Redesigning a Nanobody Against an ArsD Family Protein

The target, an arsenic metallochaperone ArsD family protein from unclassified Theionarchaea (possibly a single domain of it): MPVHIEIYEFRANTCCSSDSCCGPKSSTESEIMEALLRQEFGSNVDIKRKDLTTADELPPAVEEAIQEHGATIEPLTVVNGKLVAKGALPNLYEFMRIVQENLGG

The starting nanobody: EVQLVESGGGLVQAGGSLRLSCVASGIIVRDHVLAWYRQPPGNERDWVATIAGERIWYADSVKGRFTVSRDNAKNTLYLQMNSLEPEDTATYYCWDRNDDIWGQGTLVTVSS

The site combined a helical stretch of the target (Glu63, Ile66, Gln67) with loops bearing Phe10, Leu52 to Leu58, and Gly70 to Glu74. The nanobody met it mainly through CDR2, CDR3 and nearby framework residues. Numbering is sequential along each chain rather than by an antibody convention, and all mutations are in the binder. Every structure and binding change described here was computed, not observed.

1. A52R+Y58F+D99Y was disfavored by the calculation. In CDR2, Ala52 had rested against the target's Phe10 and the backbone of Tyr58 had hydrogen-bonded to the target's Gln67, while Asp99 in CDR3 had no regular partner. The variant could not be placed reliably on the target. Arginine may have crowded position 52, but the mutations could not be judged separately.

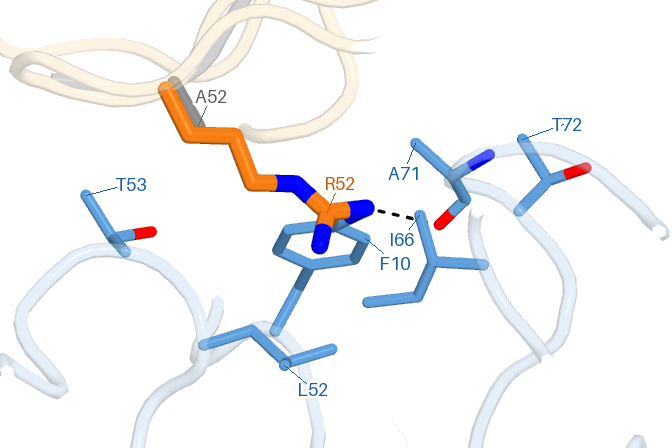
A52R near the target's Phe10, Leu52 and Thr53, with the old side chain gray, the new one orange and target residues blue. Here and below, any dashes link polar atoms that lie close in one sampled model; the text follows the consensus of the predictions, so the two can differ.

2. V33A+R97K+N98S made no clear predicted difference, and the starting sequence remained the current lead. Alanine at CDR1 position 33 still touched the target's Phe10. In CDR3, Lys97 kept arginine's contact with that ring and its salt bridge to the target's Glu74, as suits an exchange that preserves charge. Ser98 reached the target's Ala12 without evident net benefit.

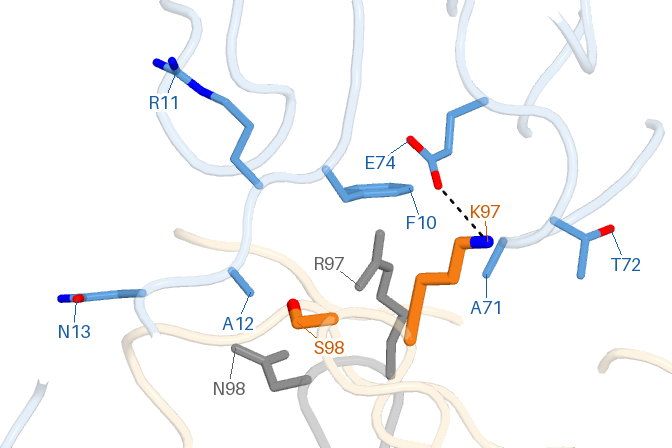
R97K and N98S with the target's Phe10, Ala12 and Glu74.

3. A52Y alone was expected to hurt binding. With a large ring replacing the methyl group beside the target's Phe10, no dependable pose emerged. The space there was probably too tight for tyrosine.

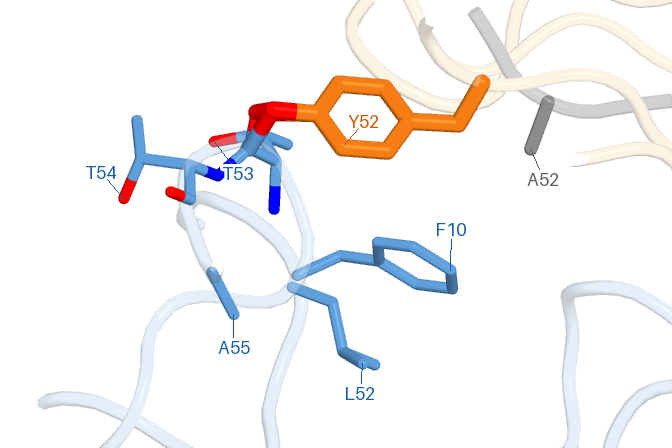
A52Y beside the target's Phe10, Leu52 and Thr53.

4. For A59L+N98V+D99N, the calculation was essentially neutral. CDR2 position 59 only grazed the target's Gln67 before and after, Val98 brushed the target's Asn13, and position 99 still lacked a partner. These residues appeared peripheral, and the mutations were not kept.

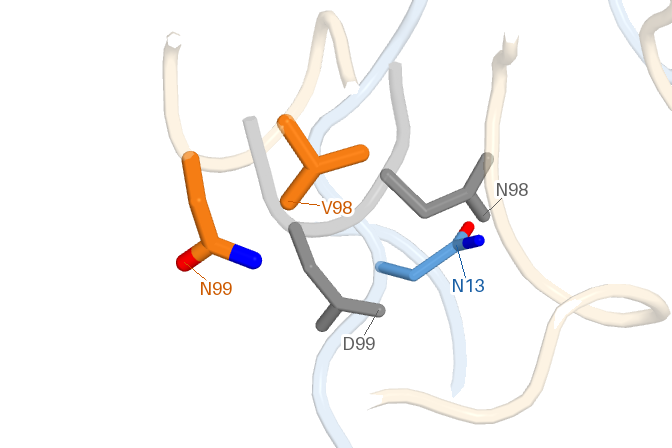
N98V and D99N with the target's Asn13.

5. Y58R left predicted binding about the same and was not adopted. Position 58 bonded to the target's Gln67 through its backbone, which arginine supplied just as tyrosine had.

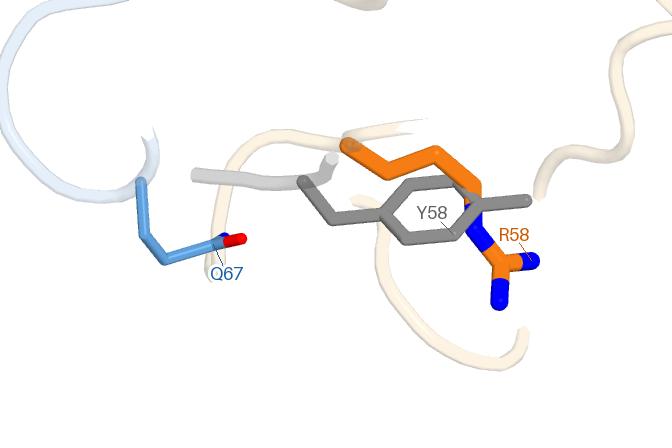
Y58R next to the target's Gln67.

6. The calculation disfavored Y58F+A59M+W95D, which yielded no trustworthy complex. Trp95 in CDR3 had lain against the target's Thr72. Trading its broad ring for a small carboxylate was a plausible cause, although the CDR2 mutations could have contributed.

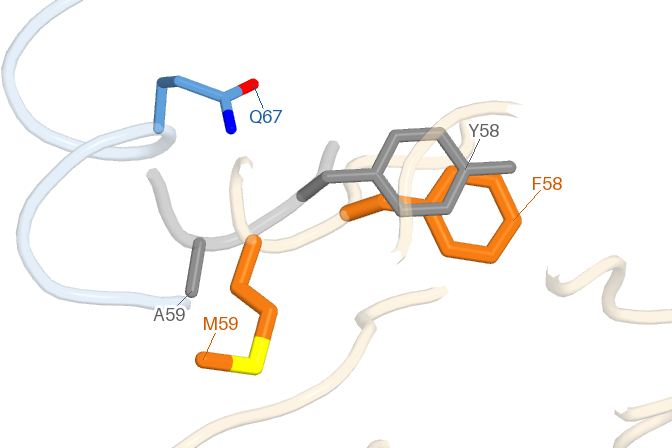
Y58F and A59M with the target's Gln67.

7. A52S was expected to help, and this design became the current lead. Serine kept alanine's contact with the target's Phe10 while also touching and hydrogen-bonding to the target's Thr53. The hydroxyl apparently gained a polar partner at little cost in space.

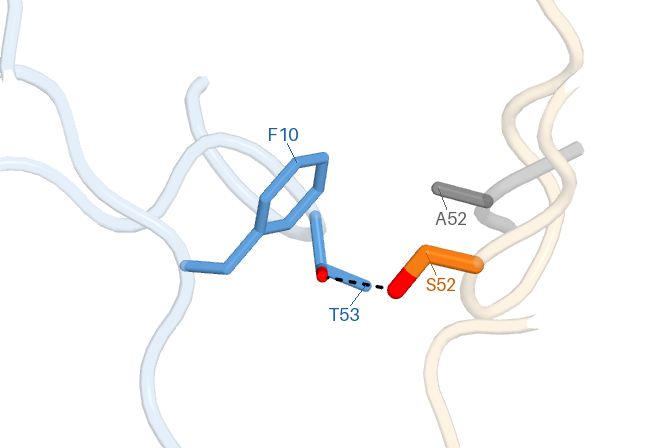
A52S with the target's Phe10 and Thr53.

8. Y58I+A59L+R97K was favored by the calculation, and all three mutations joined Ser52 in the current lead. Tyr58 had only skimmed the target's Gln67 in the previous lead, whereas Ile58 made a backbone hydrogen bond to it, as did framework Asp60. Leu59 stayed marginal. Lys97 retained its contacts with the target's Phe10 and Glu74 and added Thr72. Against these gains, the binder's Arg55 left the target's Leu58, and the binder's Lys63 lost a bond to Gln67. No single mutation could be credited.

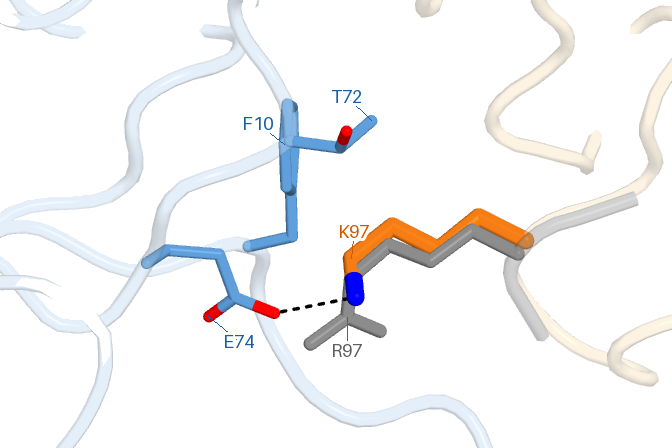
R97K among the target's Phe10, Thr72 and Glu74.

9. R55D was expected to hurt binding severely. Arg55 in CDR2 had hydrogen-bonded to the backbone of the target's Leu52 and Ala55, and without it no reliable pose was found. Aspartate is shorter and cannot donate hydrogen bonds to backbone carbonyls. Its charge may also have been repelled by the target's Asp56 and Glu63.

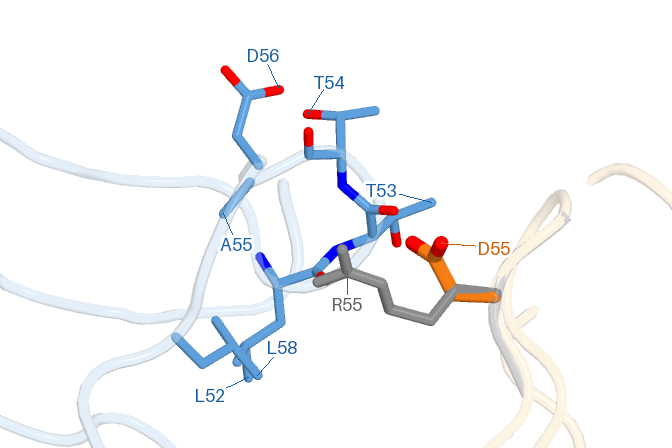
R55D, laid onto the earlier design's pose, with the target's Leu52, Ala55, Asp56 and Leu58.

10. S52A+I58Y+K97W was strongly disfavored by the calculation, and its placement on the target was uncertain. Two mutations restored starting residues, one removing the hydroxyl that bonded to the target's Thr53. The third replaced the lysine paired with the target's Glu74 with a bulky, uncharged ring. The loss of both polar anchors could account for the result, though their shares were unknown.

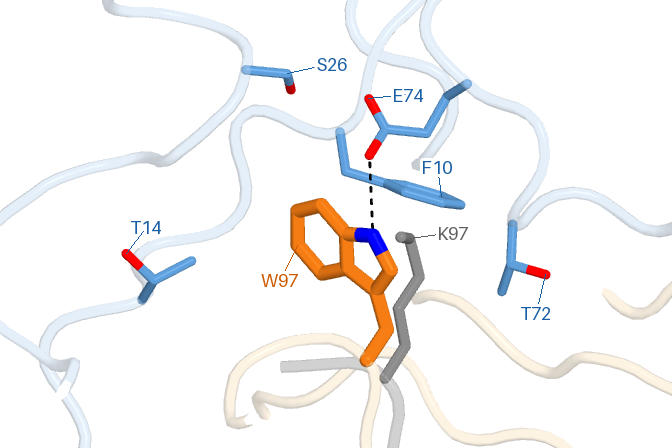
K97W near the target's Phe10, Thr72 and Glu74.

11. With S52F, the expected harm was large. Phenylalanine still touched the target's Phe10 and Thr53 but could not hydrogen-bond to the latter. New contacts from the binder's Trp57 to Thr53 and from its Lys97 to the backbone of the target's Thr72 did not compensate. As with tyrosine, bulk at position 52 seemed poorly accommodated.

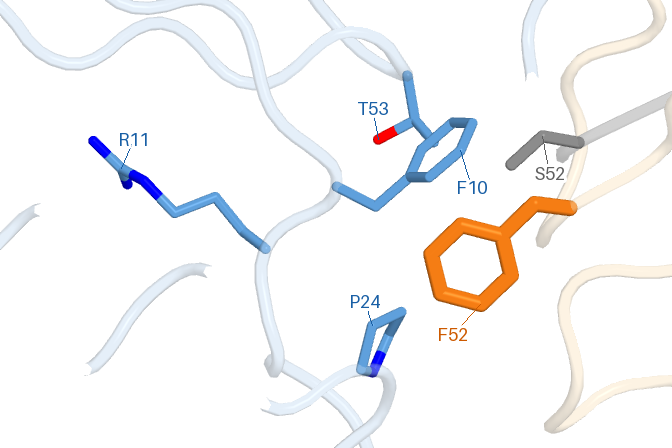
S52F with the target's Phe10 and Thr53.

12. The calculation strongly favored T50I, which was carried into the current lead. Thr50 in CDR2 had contacted the target's Ala71, and isoleucine covered Gly70 as well. These small residues offer a largely nonpolar surface that probably suited a hydrocarbon better than a hydroxyl. Neighboring binder residues also engaged: Trp47 bonded to the backbone of the target's Gln67, Trp57 bonded to its Glu63, and Arg55 regained its Leu58. The whole interface may have seated more snugly.

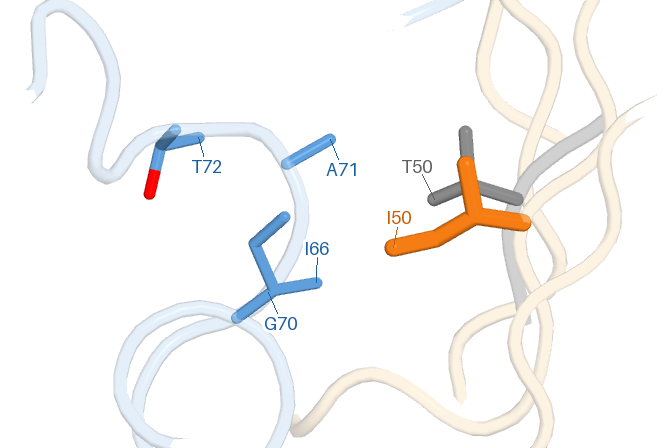
T50I with the target's Ile66, Gly70, Ala71 and Thr72.

13. I50V+S52P+K97H was expected to hurt considerably. Val50 touched the target's Ala71 and Thr72 but no longer Gly70, Pro52 lacked the hydrogen bond to Thr53, and His97 lacked the salt bridge to Glu74. The binder's Trp57 also left the target's Phe10. Gains elsewhere, including a bond from framework Tyr37 to the target's Thr72, did not offset these combined losses.

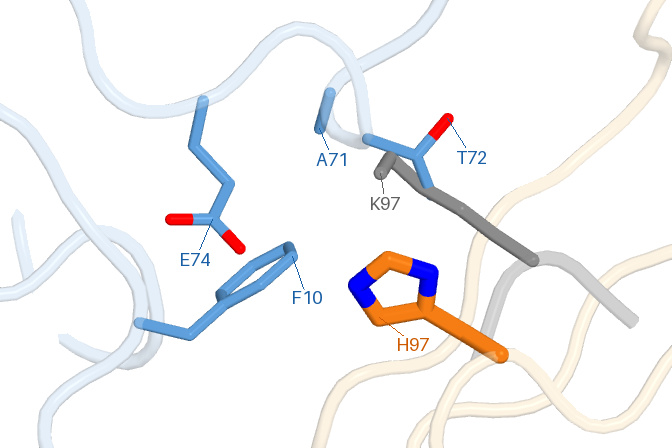
K97H with the target's Phe10, Ala71, Thr72 and Glu74.

14. I50F+S52V+K97Y was heavily disfavored by the calculation. Phe50 spread across the target's Gly70, Ala71 and Thr72, but Val52 could not hydrogen-bond to Thr53, and Tyr97 offered Glu74 a neutral hydrogen bond in place of a salt bridge. The binder's Arg55 gained a salt bridge with the target's Glu63, yet Arg55 and Trp47 each lost a bond to the target backbone. Added nonpolar surface apparently did not replace well-matched polar contacts, though no mutation was isolated.

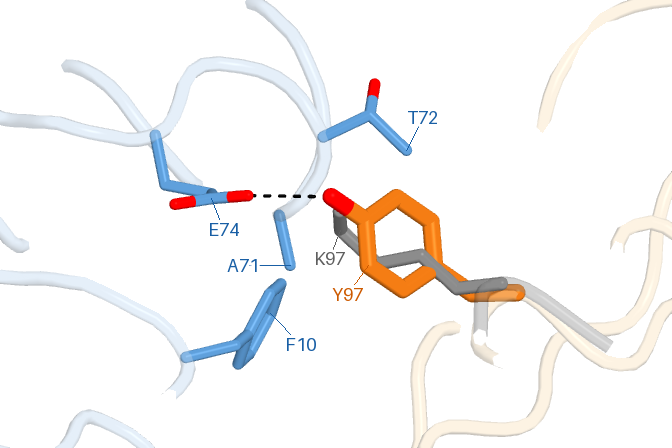
K97Y with the target's Phe10, Thr72 and Glu74.

15. L59H was expected neither to help nor to hurt appreciably, so leucine stayed. Both residues made only glancing contact with the target's Gln67, consistent with a position at the rim.

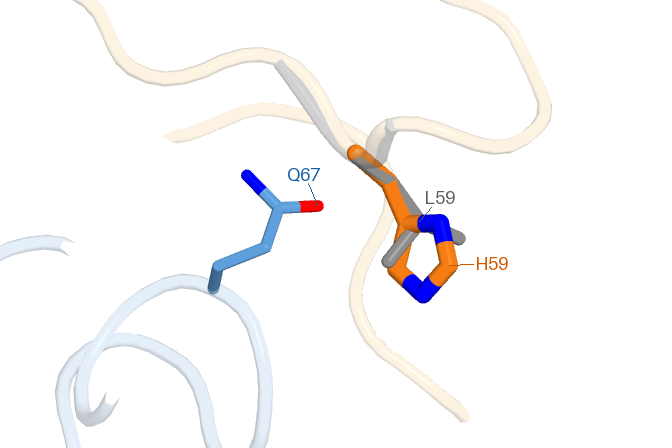
L59H near the target's Gln67.

16. Reverting with S52A was disfavored by the calculation, and serine was retained. Alanine touched the target's Phe10 and Thr53 but lost the hydrogen bond to Thr53. The binder's Arg55 shifted a backbone bond from the target's Ala55 to Thr54, and its Trp47 lost the bond to Gln67. This mirrored design 7 and supported a specific role for the hydroxyl.

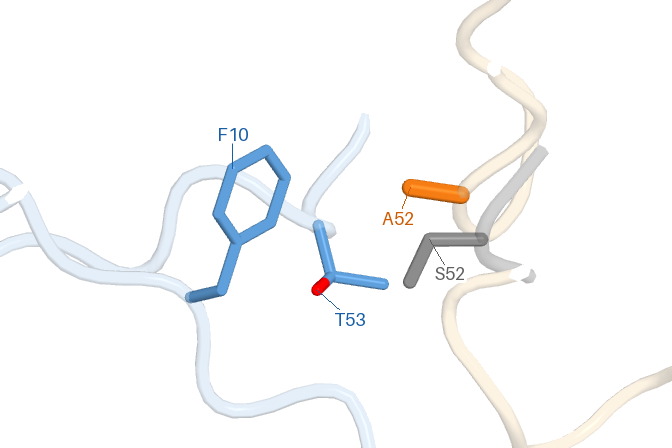
S52A with the target's Phe10 and Thr53.

The best overall was design 12, carrying T50I+A52S+Y58I+A59L+R97K. Its interface was modelled with confidence, and its predicted binding was far better than that of the starting nanobody.

Its sequence: EVQLVESGGGLVQAGGSLRLSCVASGIIVRDHVLAWYRQPPGNERDWVAIISGERIWILDSVKGRFTVSRDNAKNTLYLQMNSLEPEDTATYYCWDKNDDIWGQGTLVTVSS

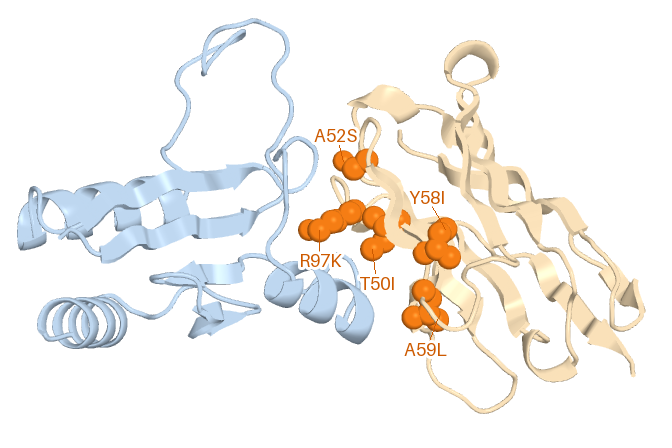
The final complex, with the target pale blue, the binder pale orange and side chains that differ from the start shown as orange spheres.

For this target, the predictions favored an interface centered on CDR2: isoleucine at binder position 50 over the target's Gly70 and Ala71, a small hydroxyl at 52 for Thr53, and arginine at 55 to donate hydrogen bonds to the loop backbone at Leu52 and Ala55. In CDR3, they favored a positive side chain at 97, lysine or arginine, opposite the target's Glu74. The binder's Trp47, Trp57 and Trp95 covered the target's Gln67, Phe10 and Thr72 respectively, and Asp60 bonded to Gln67, although none was tested alone. Position 58 contributed through its backbone, while 59, 98 and 99 appeared tolerant. The predictions argued against bulk at 52, a negative charge at 55 and, on the evidence of combined mutations only, aromatic residues at 97.